The target is acetyl-CoA carboxylase from Pediococcus argentinicus, possibly a single domain of it.

Target sequence: MNDDISIIWGRVEQLFKHKYQTMYWIEVYNDRFDDTYNFFFYAKEKFGRQRSIPLHTVKDYHLEHLEGIIDELKKRTQLTIKFGGFDKLYWPKSQKLIQRKASEVE

Starting minibinder sequence: GNYYYDLSDRQKEILAEVFYEQVREFGGDAQKIYKETLRRFLKAVGASPSDEDLVAHAKKNIIFLFDAAQ

A model of the two together, with the target as the first chain:
């Protein structure tokens, strides 16, 4: 846990340049084939191409471990975190549905 | 700083073509389809498995193709 969040946050700090008119967010993918959680950092300038960069691959494939990483990440950044490949899964501690996108509000 | 891009539209087309070839060859063996799709895609675009960023994006897109195929 500590190694994963330290790596992810360290890279986010390096990549998050706070540029004017630029949207930044994080995406997390459930790789059920390699049993990993894959983190990506995204940047989209208003008049530019969307960019993505791999942040880190979490090999401790337990959803409770991932939930701990996400909770810690939310304490350190206000960046939106989006989820892919977690369809119909719930966070084991909070018991909340894992949202595919931050803008998915029912 | 420099940011990397997701797969280009052409690379996504090549990946999809390779993916469906593996589905036809290996059927319901999802793990083998995944591994062979990645390997053959990298060969098709002339990329090394050591290109970690390209590999990461290819893996993400293969997962997406599996979800779309269901």
């Amino acid at each position: 846990m500590n190694d994963d969040i330290s790596i992810i946050w360290g890279r986010v700090e390096q990549l998050f340049k706070h540029k004017y008119q630029t949207m930044y967010w994080i995406e997390v993918y459930n790789d059920r084939f390699d049993d990993t959680y894959n983190f990506f950092f995204y940047a989209k300038e208003k008049f530019g191409r969307q960019r993505s960069i791999p942040l880190h691959t979490v090999k401790d494939y337990h959803l409770e471990h991932l939930e701990g990483i996400i909770d810690e990440l939310k304490k350190r950044t206000q960046l939106t975190i989006k989820f892919g490949g977690f369809d119909k899964l719930y966070w084991p501690k909070s018991q909340k549905l894992i949202q595919r996108k931050a803008s998915e509000v029912e | 700083g420099n940011y990397y891009y997701d797969l280009s539209d052409r690379q996504k087309e090549i990946l999809a073509e390779v993916f469906y070839e593996q589905v036809r060859e290996f059927g319901g063996d999802a793990q083998k389809i995944y591994k062979e799709t990645l390997r053959r895609f990298l060969k098709a675009v002339g990329a090394s498995p050591s290109d970690e960023d390209l590999v990461a994006h290819a893996k993400k897109n293969i997962i997406f193709l599996f979800d779309a195929a269901q």

All structures and outcomes here are computational predictions, and none has been tested by experiment.

The first candidate combines F66D and Q70R. In the binder's third helix, F66 rests against target F33, while Q70, at the chain's end, only grazes target R32. With these mutations, the binder is predicted to grip the target far worse than the starting design, which remains the incumbent. No reliable pose emerges. Losing an aromatic partner for F33 could be responsible, as could placing a positive charge near R32.

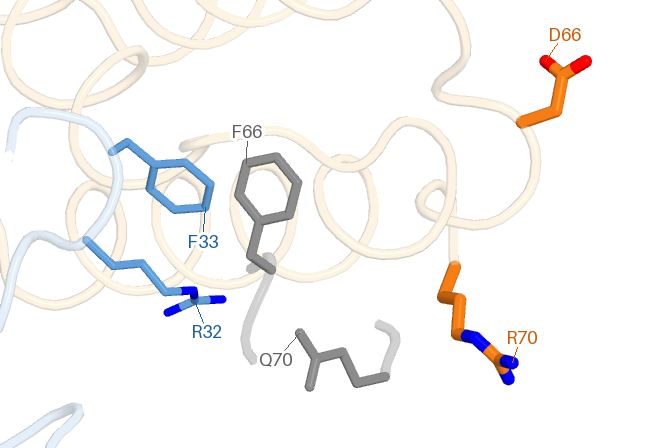
F66D and Q70R near target R32 and F33, with the candidate laid onto the earlier pose and old side chains in gray, new ones in orange and target residues in blue. These views use one predicted model apiece and draw its polar contacts as dashes; a bond that most other predictions lack is treated as absent in the text.

K60E reverses a charge in the third helix, where the lysine lies against target Y29 and F40 and hydrogen bonds to Y42. Following this mutation, the binder is predicted to bind more weakly, and the incumbent stands. The candidate cannot be placed with confidence. Aromatic rings generally favor a neighboring cation over a carboxylate, which may explain the loss.

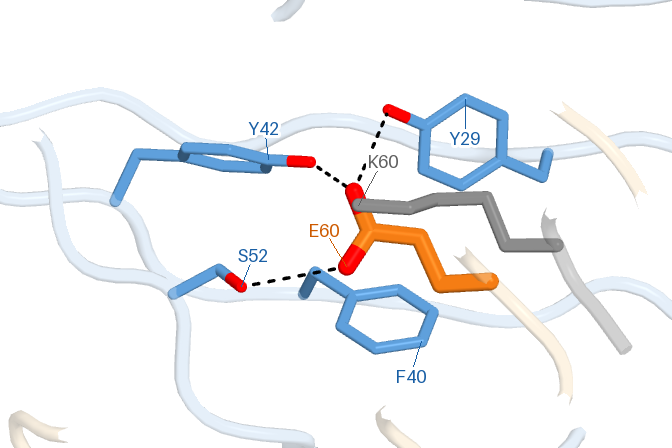
K60E beside target Y29, F40, Y42 and S52.

Y34K replaces a second-helix tyrosine that hydrogen bonds to target D31 and D34 and packs against F33 and D34. The mutant looks like a step backward in the prediction and is set aside. Its pose is also uncertain. Although lysine might seem suited to the nearby aspartates, a ring against F33 probably matters more.

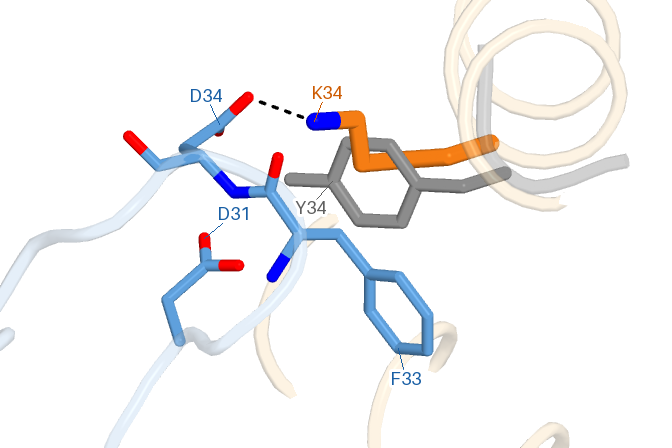
Y34K beside target D31, F33 and D34.

The next candidate carries Y5N, Y34W, D53N and Q70E. Binder Y5, in the N-terminal loop, lies against target R49 and R51; Y34 meets D31, F33 and D34; D53, in the third helix, touches P54; and Q70 grazes R32. With these introduced, predicted affinity holds steady, and none is kept. N5 and N53 make only faint contact, while W34 packs on target D31 and F33 without the tyrosine's hydrogen bonds. E70 forms a salt bridge to target R32 as binder D67 loses its own, and binder I63 reaches Y29. Gains and losses may cancel.

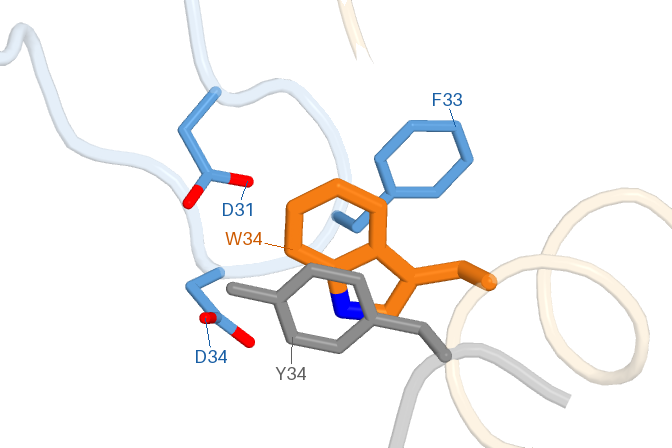
Y34W beside target D31, F33 and D34.

Y3S shortens an N-terminal loop residue that hydrogen bonds to the backbone of target L15 and packs against F41, A43 and R51. The binder bearing Y3S is predicted to stick better than the incumbent and replaces it. The serine has no persistent target contact, although binder K60 gains a hydrogen bond to target S52. The local contacts do not explain the gain; perhaps accommodating the tyrosine strains the rest of the interface.

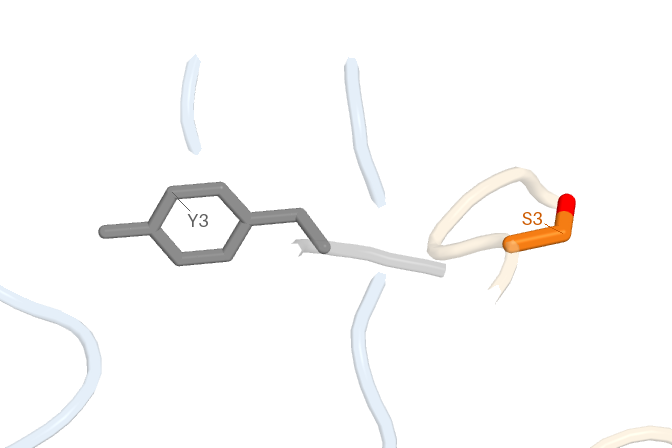
Y3S, with the earlier binder laid onto the candidate's pose and no target residue close enough to be drawn.

Y4W enlarges the neighboring residue, which pairs backbone to backbone with target S52 and packs on I53. The variant behaves in the model as the incumbent's equal and is not adopted. Tryptophan keeps both interactions and also reaches target L15, F41 and R51. As with Y3, covering this patch appears to bring no net benefit.

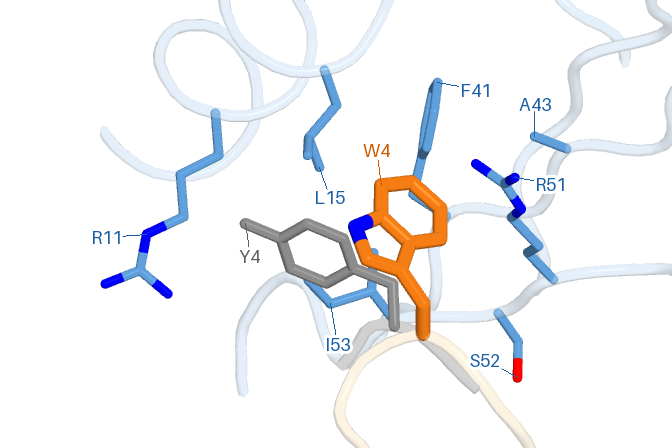
Y4W among target R11, L15, F41, A43, R51, S52 and I53.

F64I exchanges a ring for a branched aliphatic side chain at a third-helix position that leans on target Y29. With F64I, the binder is predicted to grip far better, and it becomes the incumbent. Isoleucine still packs on Y29, and binder I63 now joins it. A plausible reading is that the bulky phenylalanine keeps the helix from settling against the target tyrosine.

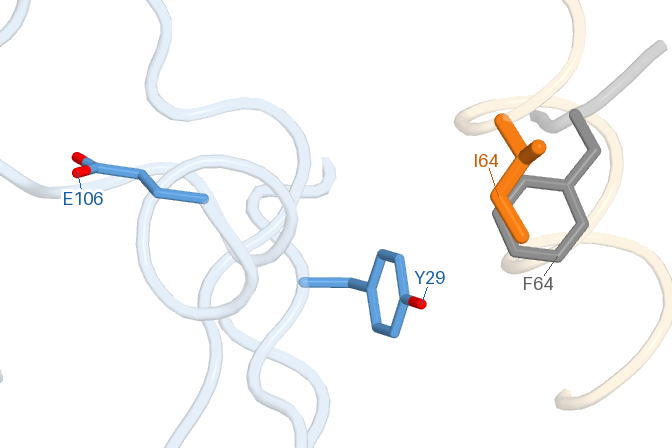
F64I near target Y29 and E106.

Y4D puts an acid in place of the loop tyrosine, which now touches target R51 and I53 and retains its backbone bond to S52. Following Y4D, predicted binding is about as strong as before, so tyrosine stays. Aspartate forms a salt bridge to R51 and preserves the S52 and I53 contacts, while binder Y5 picks up target Q50. Tolerance of such different side chains suggests that position 4 contributes mainly through its backbone.

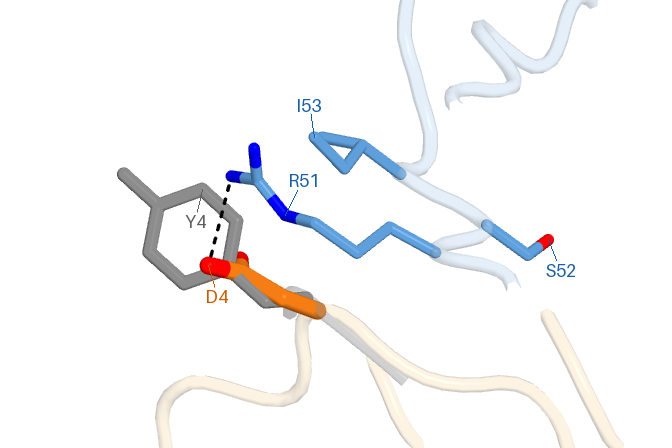
Y4D beside target R51, S52 and I53.

I64V trims a carbon from the isoleucine that packs on target Y29. The predicted result is essentially a draw, and I64 is retained. Valine only brushes Y29, which supports the idea that removing phenylalanine's bulk matters more than close packing from this position.

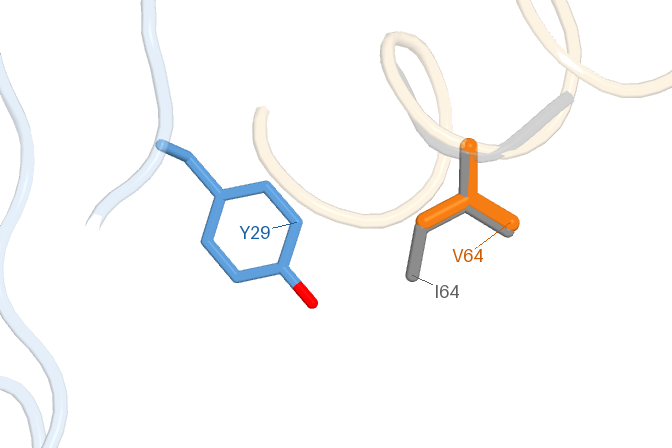
I64V beside target Y29.

S3A, Q31N, I64Q and D67I are tried together. Binder S3 skims target S52, I53 and P54; Q31, in the second helix, packs on F33 and hydrogen bonds to its backbone; I64 lies on Y29; and D67, late in the third helix, lightly meets G85 and R100. With these introduced, computed affinity is little changed, and the incumbent stands. A3 has no lasting contact and the shorter N31 loses the hydrogen bond. Q64, however, both packs on and hydrogen bonds to Y29, and I67 settles on target G84 and G85, possibly compensating.

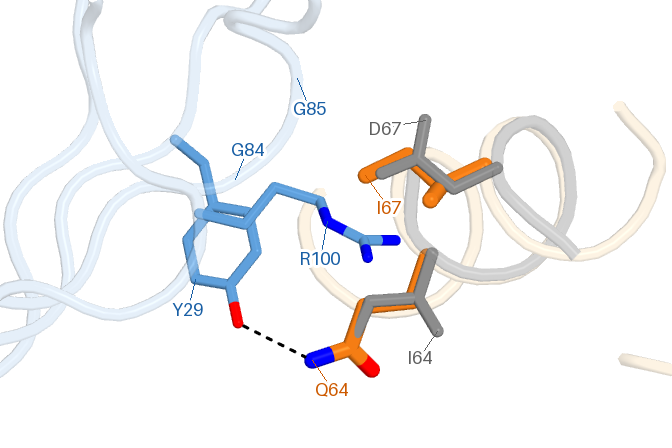
D67I and I64Q near target Y29, G84, G85 and R100.

K60Q substitutes a neutral amide for the lysine that contacts target Y29, F40 and Y42. The binder bearing it is predicted to stick far worse than the incumbent and is discarded. Glutamine reproduces the packing and the hydrogen bond to Y42, though binder I63 loses Y29. Such similar contacts hardly account for so large a drop. Together with K60E, the result suggests that the positive charge matters, perhaps through attraction to the aromatic rings.

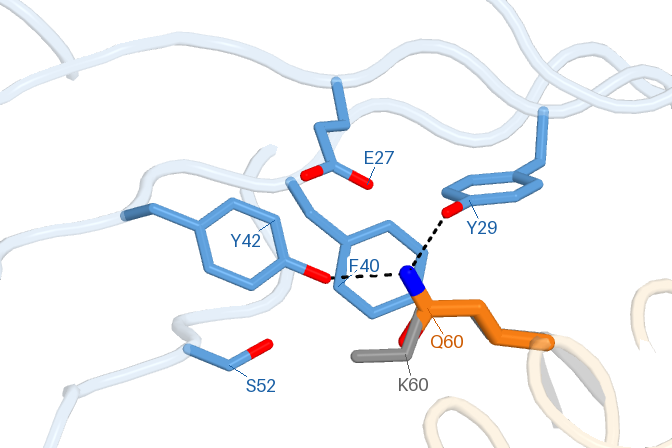
K60Q among target E27, Y29, F40, Y42 and S52.

Another candidate joins Y5E, A56V, K60M and F66L. Binder Y5 rests on target R49 and R51, A56 in the third helix on F40 and P54, K60 in the aromatic cluster, and F66 on F33. This variant behaves as a severely compromised binder in the prediction, and nothing is carried forward. It has no dependable pose. Losing the charge at position 60 is a likely contributor, but the mutations cannot be judged separately.

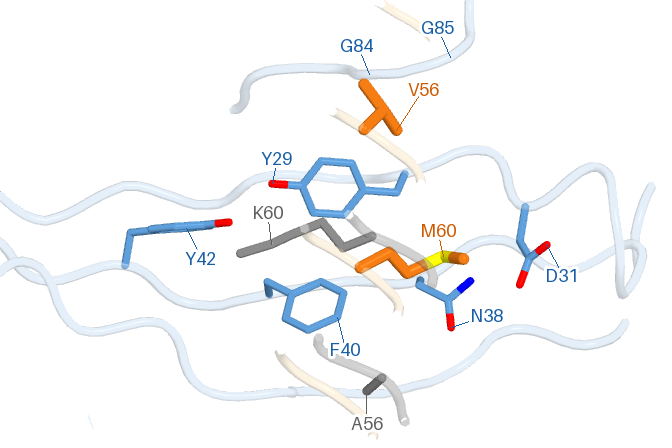
K60M and A56V near target Y29, D31, N38, F40, Y42, G84 and G85.

A56L and D67E both lengthen third-helix side chains. The alanine sits against target F40 and P54, and the aspartate just reaches G85 and R100. With this pair, the binder is predicted to grip better and takes over as incumbent. Leucine packs on the same partners, presumably filling the space more completely, and glutamate hydrogen bonds to the G85 backbone. Binder Y5 also gains target Q50, and binder A30 gains F33. This candidate alone cannot apportion the credit.

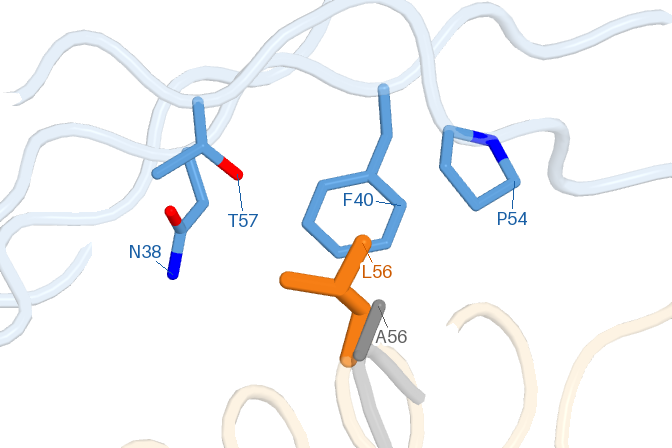
A56L among target N38, F40, P54 and T57.

Y5D, A30E, Y34F and L54F follow as a group. Binder Y5 lies along target R49, Q50 and R51; A30, in the second helix, touches F33; Y34 packs on D31, F33 and D34 and hydrogen bonds to the aspartates; and L54, in the third helix, has no regular target contact. Following these mutations, the binder is predicted to bind more strongly, and all pass into the incumbent. D5 forms salt bridges to target R49 and R51, E30 to R32, and binder K59 gains one to D31. F34 keeps only F33, and F54 remains uninvolved. Better charge pairing is a reasonable explanation, although no mutation is isolated.

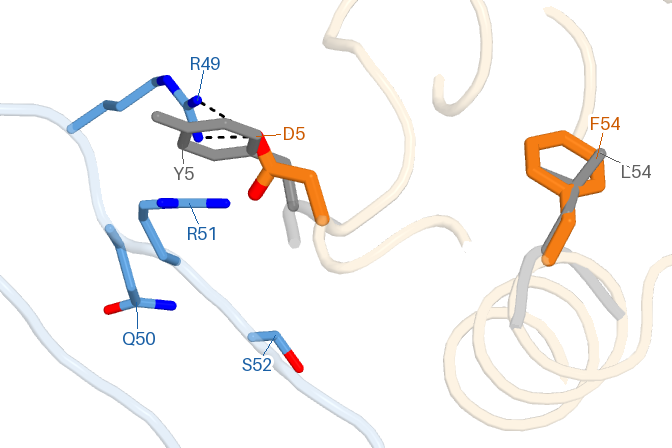
Y5D and L54F, with target R49, Q50, R51 and S52.

L56V shortens the leucine, which by now contacts target N38 as well as F40 and P54. The mutant looks computationally like an even trade, so leucine remains. Valine reaches the same residues, suggesting that either medium-sized hydrophobic side chain suffices. It also makes A56V an unlikely cause of the earlier drop alongside K60M.

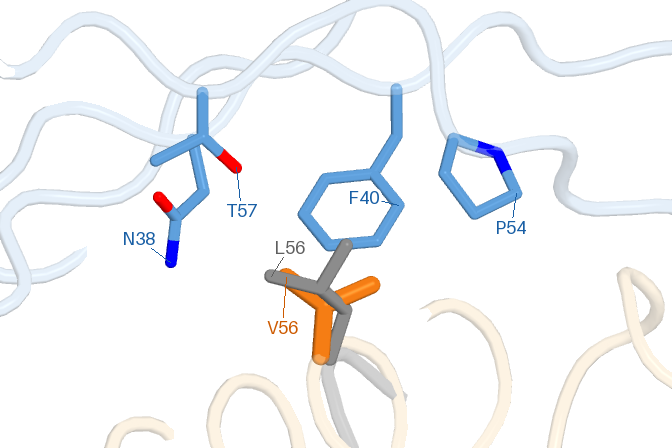
L56V among target N38, F40, P54 and T57.

K60L places a purely hydrophobic side chain where lysine packs on target Y29 and F40 and hydrogen bonds to Y42 and S52. With K60L introduced, predicted affinity falls, and lysine is kept. Leucine preserves the packing but offers neither hydrogen bonds nor charge. The site appears to need lysine's charged tip as well as its hydrocarbon stem.

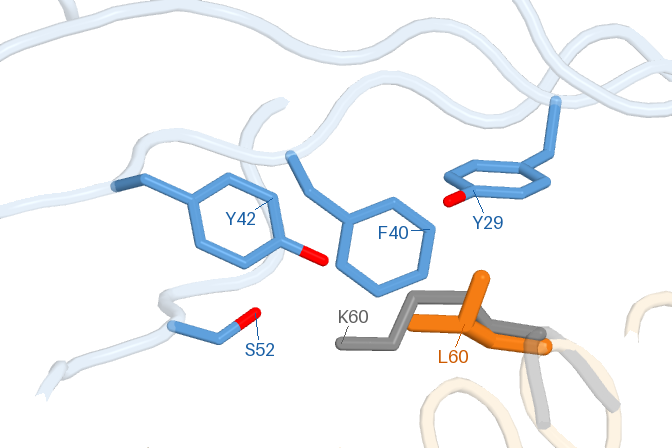
K60L beside target Y29, F40, Y42 and S52.

D53E extends the binder aspartate that touches target P54. The binder bearing it is expected to stick about as well as the incumbent, which is unchanged. Glutamate makes the same contact, and since proline offers no charge to pair with, the added reach probably has little use.

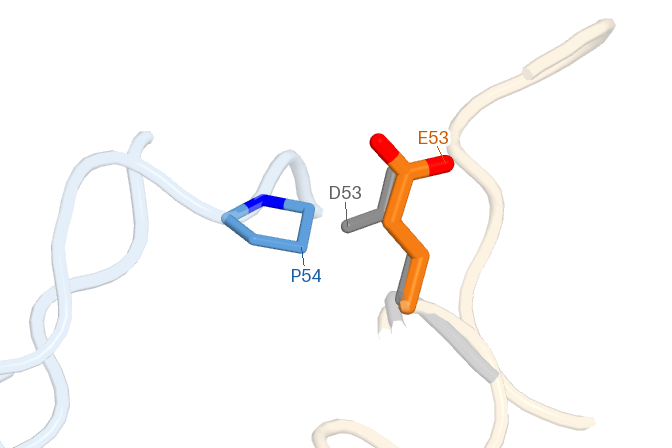
D53E beside target P54.

D53V and K60S alter both that contact with target P54 and the lysine's contacts with Y29, F40, Y42 and S52. The variant is modelled as a much poorer binder and is dropped. V53 still packs on P54, but S60 retains only Y29. Binder I63 loses Y29, while binder E67 gains target D87. Given the other results at position 60, the missing lysine is the likelier cause, though valine is not tested alone.

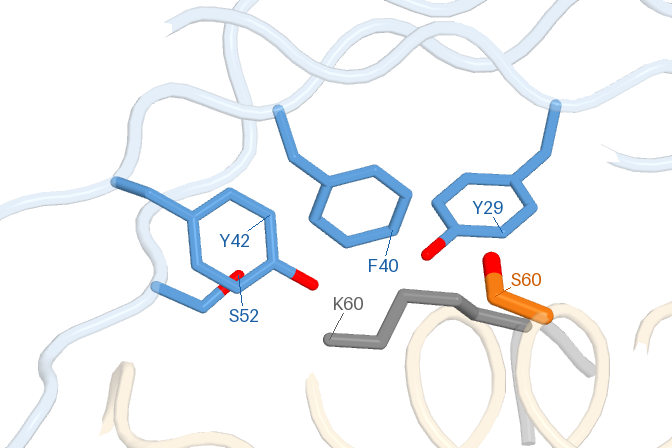
K60S beside target Y29, F40, Y42 and S52.

E67D restores the original aspartate where glutamate packs on target G84 and G85, hydrogen bonds to the G85 backbone and forms a salt bridge with R100. With E67D, the predicted grip is about the same, and glutamate stays. Aspartate keeps only the hydrogen bond, so the other contacts seem dispensable. This hints that A56L supplies more of the earlier paired gain, although the surrounding sequence has since changed.

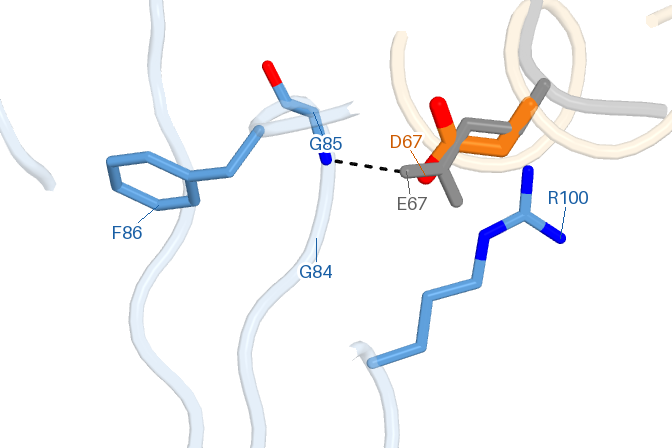
E67D near target G84, G85, F86 and R100.

The best design overall carries Y3S, Y5D, A30E, Y34F, L54F, A56L, F64I and D67E. It is predicted to bind far better than the starting design, with a confidently modelled interface.

Final sequence: GNSYDDLSDRQKEILAEVFYEQVREFGGDEQKIFKETLRRFLKAVGASPSDEDFVLHAKKNIIILFEAAQ

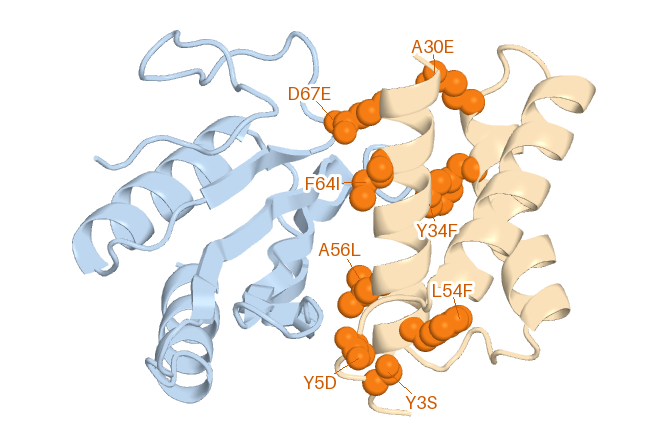
The final complex, with the target in pale blue, the binder in pale orange and side chains that differ from the start as orange spheres.

The predictions favor a binder whose third helix lies across target Y29, F40 and P54. The clearest preference is for lysine at binder position 60, packed on Y29 and F40 and hydrogen bonded to Y42 and S52; every candidate replacing it fares worse. Position 64 favors isoleucine or valine over phenylalanine, apparently letting I63 reach Y29, and position 56 suits leucine or valine. Binder H57 contacts target F40, S52 and P54 but is never varied.

Around this core, the predictions favor aromatic residues at binder positions 34 and 66 against target F33, although F66 is only changed in combination. Complementary charges line the edges: binder D5 faces target R49 and R51, E30 faces R32, and K35 and K59 face D34, with K59 also reaching D31. Their individual worth is unresolved. Positions 4, 53 and 67 tolerate the single substitutions tried, and position 3 does better with serine than with tyrosine. The main things to avoid are losing K60, putting lysine at position 34, and keeping the large rings at positions 3 and 64 merely because they touch the target.